# A nanobody against a Ruminococcus gnavus amidase domain protein

The target is an amidase domain-containing protein from Ruminococcus gnavus, possibly represented here by just one domain. Its site comprises a helix, the following loop, and neighbouring strands and loops.

Target sequence: MQPKEAYALINAKEYARAHAIIPDFSYRVYLSDCTNFASHILREGGFDPNPDWHYNGDLYPTGNLIWIQASGFVQYWSLIRGYLGEVCTDATEVNAYADEGDFLVWKNSDTYEWYHTQFVQSKNMLAEISCTQHTPNYFNVNFNSRVDSTTFDTNKVYIVDMP

Starting nanobody: QVQLVESGGGLVQAGGSLTLSCVASGRTSKIYAMGWFRQAPGKEREFVAAIDISGDIINYADSVKGRFTISRDDAKNTVYLQMNSLKPEETAVYYCAAILSRRRRPLNGSYDYWGQGTQVTVSS

Folding the sequences together gives this model.
Amino acid sequence: MQPKEAYALINAKEYARAHAIIPDFSYRVYLSDCTNFASHILREGGFDPNPDWHYNGDLYPTGNLIWIQASGFVQYWSLIRGYLGEVCTDATEVNAYADEGDFLVWKNSDTYEWYHTQFVQSKNMLAEISCTQHTPNYFNVNFNSRVDSTTFDTNKVYIVDMP
Amino acid sequence: QVQLVESGGGLVQAGGSLTLSCVASGRTSKIYAMGWFRQAPGKEREFVAAIDISGDIINYADSVKGRFTISRDDAKNTVYLQMNSLKPEETAVYYCAAILSRRRRPLNGSYDYWGQGTQVTVSS
Repeated sequence: MQPKEAYALINAKEYARAHAIIPDFSYRVYLSDCTNFASHILREGGFDPNPDWHYNGDLYPTGNLIWIQASGFVQYWSLIRGYLGEVCTDATEVNAYADEGDFLVWKNSDTYEWYHTQFVQSKNMLAEISCTQHTPNYFNVNFNSRVDSTTFDTNKVYIVDMP
Repeated sequence: QVQLVESGGGLVQAGGSLTLSCVASGRTSKIYAMGWFRQAPGKEREFVAAIDISGDIINYADSVKGRFTISRDDAKNTVYLQMNSLKPEETAVYYCAAILSRRRRPLNGSYDYWGQGTQVTVSS
């Protein structure tokens, strides 16, 4: 089940840059906005809404949890669209396997809760990624600066491996 | 190379149950997810259910949620689809599919290998 449209990475990155700090108010801004923002990036990156993945209040009202929730996002993009990437249990793996344009989805290993989604904005010459996200909102922050030696004791990161 | 072989299809009455199996062979260490798709005559192939290698990511088509359960047995390289409360409109050929290595990013995003399919017929 392949998408027919190509991923417009340049458009995705520019959207993420433009709206990382100041949200795009043509969309509802949620209290937990990380996955909603990720879905905006993919829409601007060339993926059209459809009955399975759409913005709440679009042509497909109700049932848009796949657009706004980390669990729905990872399930749809990894298994329905087939962009399944590595499961990472430390920062070295995240930096090794993620590339710009990918998404990171966080799961708590103890509670099994999917709770956060980030966009991979860039990767430097040392193979370190930087992320753009909402909740909290930031643009192009080095991944290593946001994790420590205990982060992966209770978390896993799932890569959505975009083309 | 990976080969996927489905089994467990057959004829069942509406409301009945079937369990499909898909056995993977070959370079199975490269499998990142396995899933089930189905195709009725004259219709496009549609997603049914899938599960990733870690067991952490599972998804179902809305039409089967609560009635179908996907599971895996890593020791046997096998994925199961338990189908309960079957409806006549679920008559189709059911295909097992797999996602392999993702090192080829521009080519990623699709299920790479497919089985030959197993017929499920649900009579009313």

Numbering runs sequentially along each chain, not by an antibody scheme. Nothing here is measured; all structures and effects are predicted. Each mutant is made from, and compared with, the template, the best design so far. Mutations are always in the nanobody.

## CDR2, the lysines and the helix

The first mutant, combining Asp56Thr in CDR2 with Tyr111His in CDR3, is predicted to be severely damaging. In the template, Asp56 forms salt bridges with target Lys107 and Lys156 and hydrogen-bonds to Tyr158, while Tyr111 rests on target Leu79 and hydrogen-bonds to its backbone. The mutant has no reliable binding pose, and either mutation could be responsible.

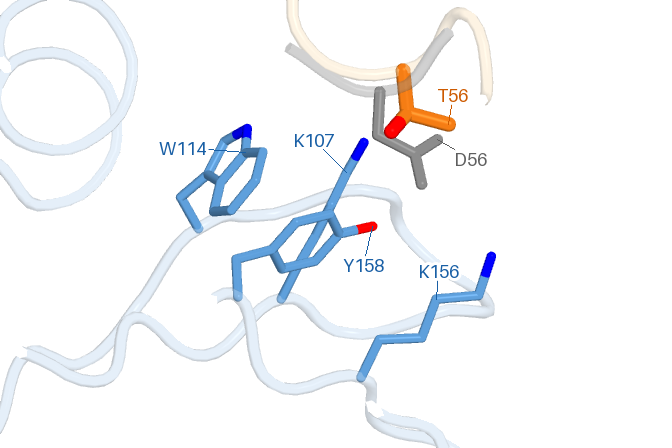
Asp56Thr, overlaid on the template's pose, near target Lys107, Lys156 and Tyr158, with the old side chain gray, the new one orange and target residues blue. Here and below, any dashes link polar atoms that lie close in one sampled model; the description keeps to bonds found in a majority of the models.

Asp56Met alone is predicted to impair binding greatly, again leaving the pose uncertain. Methionine cannot pair with the target's lysines, which suggests that a negative charge here helps anchor the nanobody.

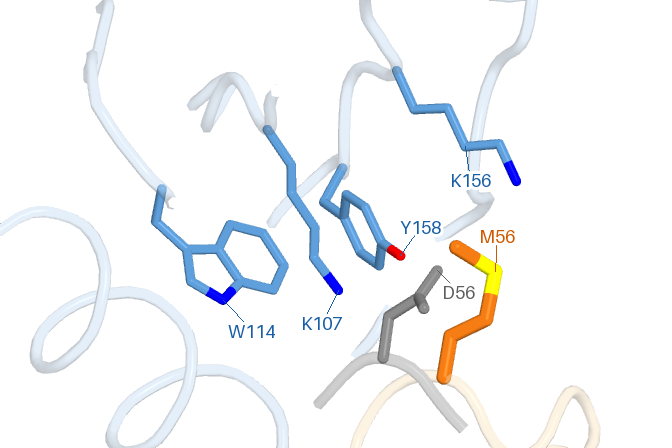
Asp56Met with target Lys107, Trp114, Lys156 and Tyr158.

Asn59Leu, also in CDR2, is predicted to be advantageous. Asparagine lies against Gln75, Leu79 and Ile80 of the target helix; leucine packs against Gln75 and Ile80. With no contact gained, the benefit may come from placing a nonpolar side chain on a largely nonpolar surface. This mutant becomes the template.

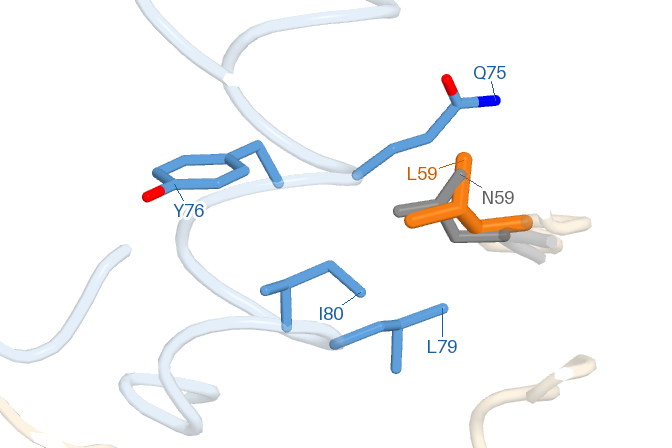
Asn59Leu with target Gln75, Tyr76, Leu79 and Ile80.

## CDR3 and its neighbours across the site

Together, the CDR3 mutations Arg103Phe and Arg104Ile are predicted to impair binding. Arg103 only grazes target Asp161, and neither Arg104 nor the replacements make a lasting contact. The contacts explain little, although losing positive charge near an aspartate may contribute.

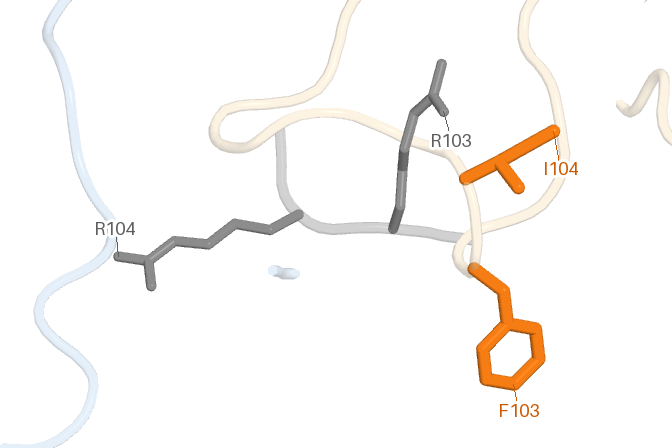
Arg103Phe and Arg104Ile, with the template overlaid on the mutant's pose and no target residue near enough to draw.

The mutant carrying Tyr32Leu, Ile57Leu and Ser101Ala is predicted to improve binding greatly. In CDR1, Leu32 keeps the tyrosine's packing on target Leu84 and Gly85 but gives up its hydrogen bond to Glu86. In CDR2, Leu57 occupies the same mostly hydrophobic patch as isoleucine, formed by target Val74, Gln75, Leu79, Trp114 and Tyr158. In CDR3, Ala101 brushes target Glu86, where serine had no steady partner.

Elsewhere, nanobody Ile99 now reaches target Leu84, and nanobody Arg105 hydrogen-bonds to that residue's backbone and packs against Asp161. The loops may simply settle better, but no single mutation can be credited. All three enter the template.

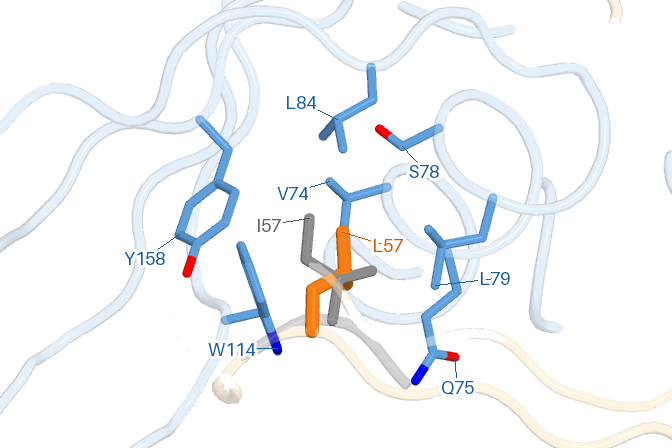
Ile57Leu among target Val74, Gln75, Leu79, Trp114 and Tyr158.

In CDR3, Ile99Thr is predicted to be highly damaging. Isoleucine covers target Gly82 and Leu84. Threonine stays on Gly82 and hydrogen-bonds to its backbone but loses Leu84, while nanobody Ile58 and Leu107 lose backbone hydrogen bonds to target Gln75 and Tyr83. New polar contacts apparently do not compensate.

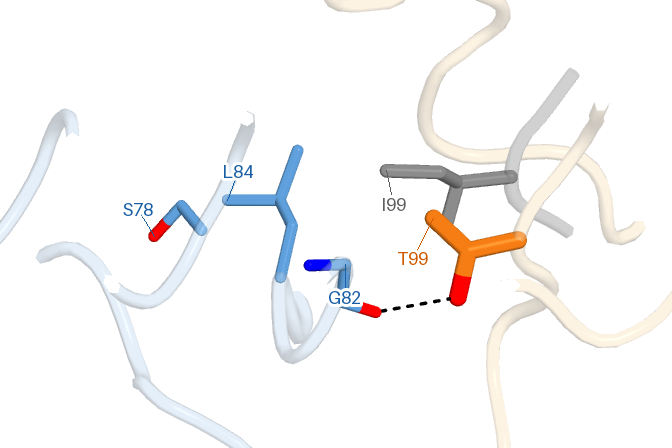
Ile99Thr with target Ser78, Gly82 and Leu84.

Tyr111Asp is predicted to impair binding severely. The tyrosine's packing and hydrogen bond at target Leu79 disappear, and aspartate merely skims target Lys4. The nanobody shifts, and its Arg105 loses hold of target Leu84 and Asp161. A short, charged side chain seems unable to replace a ring that both covers the leucine and reaches its backbone.

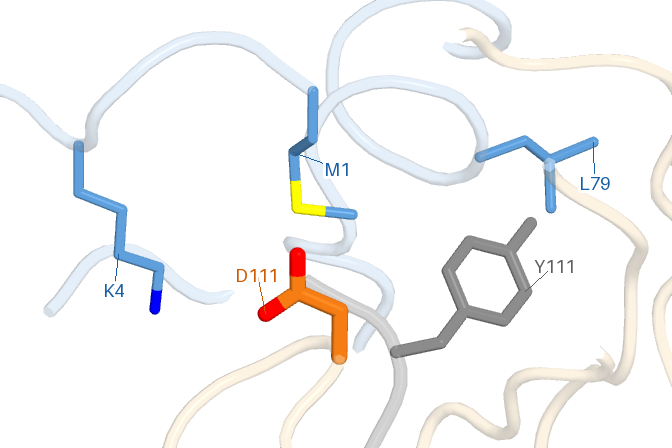
Tyr111Asp with target Met1, Lys4 and Leu79.

Combining Leu32Tyr, Asp52Asn and Asn108Gly is predicted to be very damaging, even though Tyr32 restores the hydrogen bond to target Glu86. Positions 52 in CDR2 and 108 in CDR3 touch the target only lightly, before and after. Nanobody Leu107 loses its bond to target Tyr83, and Arg105 its packing on target Asp161. CDR3 may be less well seated, though the cause is not isolated.

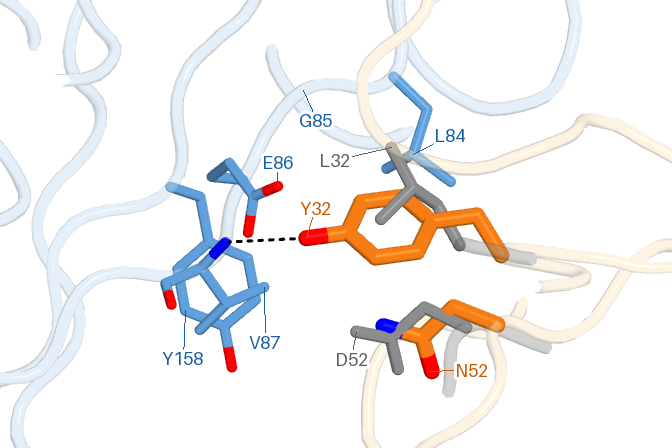
Leu32Tyr and Asp52Asn with target Leu84, Gly85, Glu86, Val87 and Tyr158.

A large loss of binding is predicted for Ala50Met with Arg104Leu. Methionine at CDR2 position 50 packs on target Leu79, as alanine does, while Leu104 loses the arginine's faint contact with target Pro163. Nanobody Arg102 gains a salt bridge to target Asp161, but Arg105 and Leu107 lose contacts with target Tyr83. Crowding at position 50 or a rearranged CDR3 could account for the result.

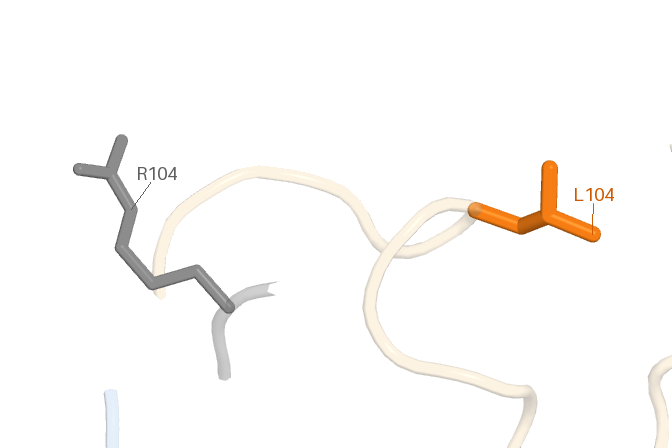
Arg104Leu, with the template overlaid on the mutant's pose and no target residue within drawing range.

Arg102Gln with Asn108His is predicted to be damaging. Both positions remain peripheral, 102 beside target Asp161 and 108 near target Tyr83. Nanobody Gly109 gains a backbone hydrogen bond to target Gly82, but Leu107 loses its bond to target Tyr83, suggesting that even peripheral residues influence how CDR3 lies.

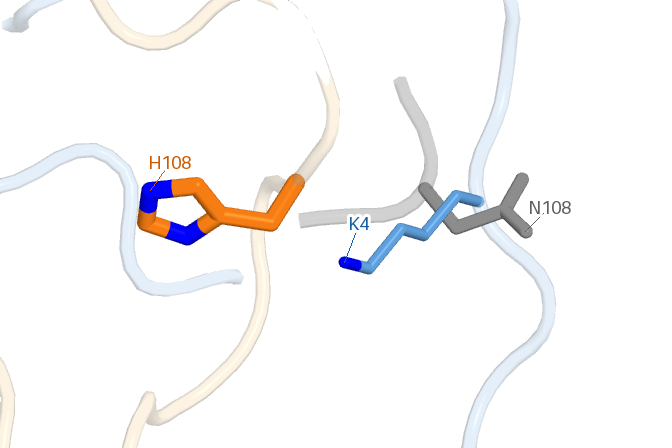
Asn108His near target Lys4, with the template overlaid on the mutant's pose.

Ile99Leu is predicted to impair binding, though less than threonine does. Leucine retains target Gly82 but loses Leu84. Since it matches isoleucine in size and is similarly hydrophobic, side-chain shape probably matters here.

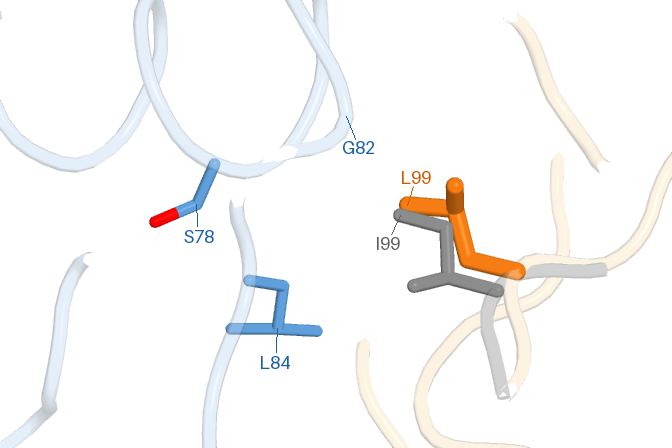
Ile99Leu with target Ser78, Gly82 and Leu84.

The pair Leu32Lys and Ile99Val is predicted to be strongly damaging. Lys32 keeps target Leu84 and forms a salt bridge with Glu86, but leaves Gly85. Val99, like the other replacements for isoleucine, misses target Leu84. Nanobody Arg105 also loses its salt bridge to target Asp161, and Leu107 its bond to target Tyr83, so the new charge pair appears to be a poor exchange.

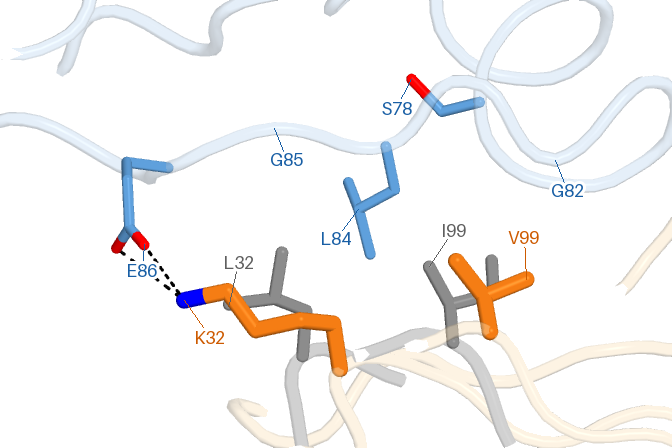
Leu32Lys and Ile99Val with target Gly82, Leu84, Gly85 and Glu86.

## Backbone contacts and the edges of the site

Ile58Tyr in CDR2 with Ser110Gly in CDR3 is predicted to improve binding. Tyr58 preserves the backbone hydrogen bond that isoleucine makes to target Gln75. Ser110 only brushes target Arg81 and Gly82, whereas Gly110 bonds to Arg81 backbone to backbone. Glycine may allow a closer approach, although the tyrosine could also contribute. Both mutations are carried forward.

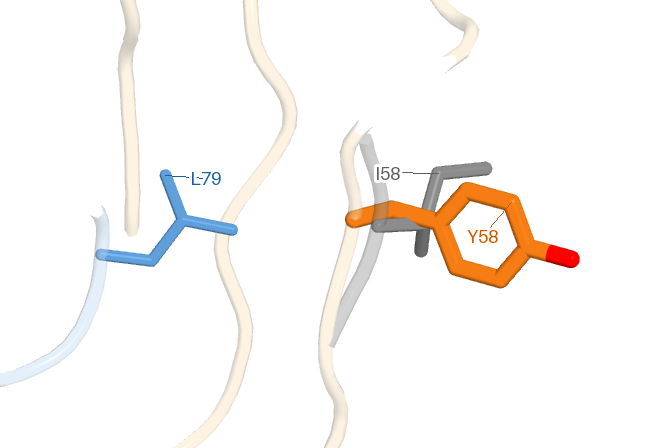
Ile58Tyr beside target Leu79.

The combination of Ala33Pro, Asp56Glu and Leu59Tyr is predicted to be damaging. In CDR1, Pro33 packs on target Leu84, which alanine hardly reaches, but neighbouring Leu32 loses target Leu84 and Gly85. Glu56 forms salt bridges with target Lys107 and Lys156, in place of aspartate's backbone hydrogen bond to the former and salt bridge to the latter. Tyr59, like leucine, covers target Gln75 and Ile80. Nanobody Ser54 loses its hydrogen bond to target Tyr158. Despite new hydrogen bonds from CDR3, the disturbance of existing contacts may dominate.

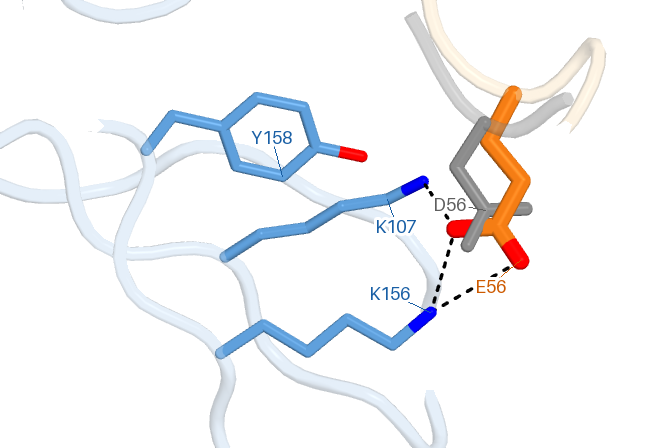
Asp56Glu with target Lys107, Lys156 and Tyr158.

Ala101Lys is predicted to be tolerated, with essentially no change. Lysine packs against target Glu86, which alanine only brushes, but forms no salt bridge. The template keeps alanine.

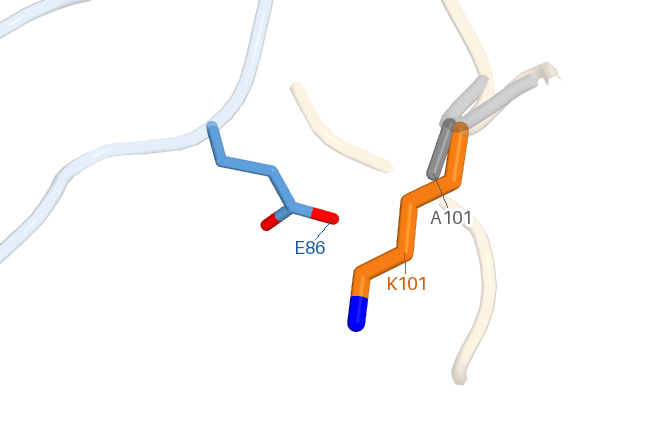
Ala101Lys beside target Glu86.

Tyr58Arg, Leu59Ile and Asn108Asp together are predicted to impair binding. Arg58 lacks the backbone hydrogen bond to target Gln75, and nanobody Leu57 stops packing on that residue. Ile59 adds target Leu79 to the leucine's contacts, while Asp108 exchanges light contact with target Arg81 and Tyr83 for Gln2. A looser hold on Gln75 is a plausible cause.

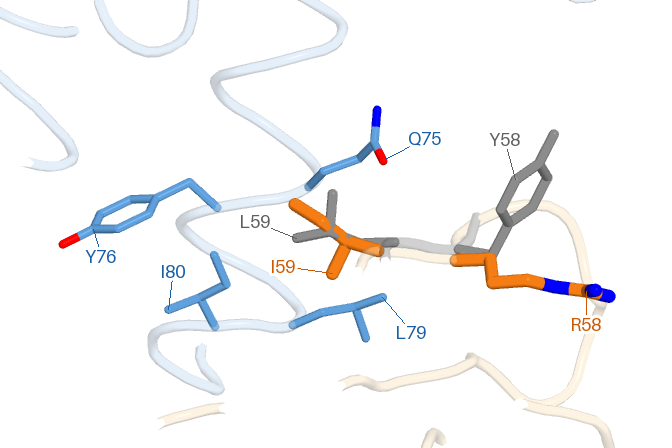
Tyr58Arg and Leu59Ile with target Gln75, Tyr76, Leu79 and Ile80.

## The whole interface

The best design carries Tyr32Leu, Ile57Leu, Ile58Tyr, Asn59Leu, Ser101Ala and Ser110Gly. It is predicted to bind far better than the starting nanobody, and its interface is modelled with confidence.

Final nanobody: QVQLVESGGGLVQAGGSLTLSCVASGRTSKILAMGWFRQAPGKEREFVAAIDISGDLYLYADSVKGRFTISRDDAKNTVYLQMNSLKPEETAVYYCAAILARRRRPLNGGYDYWGQGTQVTVSS

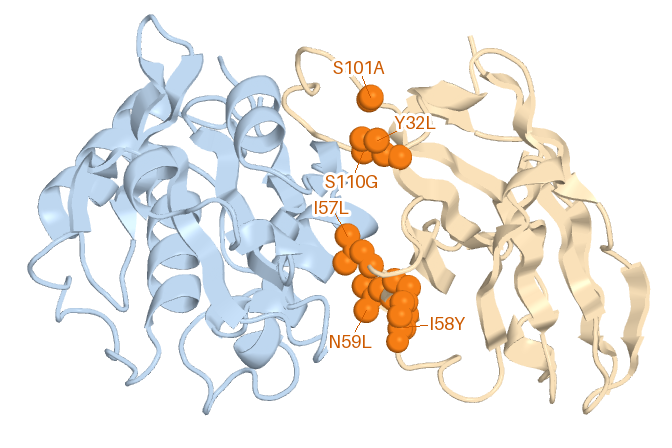
The final complex, with the target pale blue, the nanobody pale orange and side chains that differ from the start as orange spheres.

The predictions favor a hydrophobic centre on the target helix, with nanobody Leu57, Leu59, Phe47 and Ala50 covering the surface around target Leu79 and Ile80. Single mutations most clearly support leucine at 59, aspartate at 56 facing the target's lysines, isoleucine at 99 spanning target Gly82 and Leu84, and tyrosine at 111 on target Leu79. Leu32, Leu57, Tyr58 and Gly110 are favored only as parts of combinations.

Around this centre, the predictions favor keeping nanobody Arg105 paired with target Asp161 and preserving the backbone hydrogen bonds to target Gln75, Arg81 and Tyr83. They argue against removing the charge at 56, reshaping 99, losing the tyrosine at 111, or treating CDR3 arginines with little contact as freely replaceable. Added contacts to target Glu86 bring no evident benefit.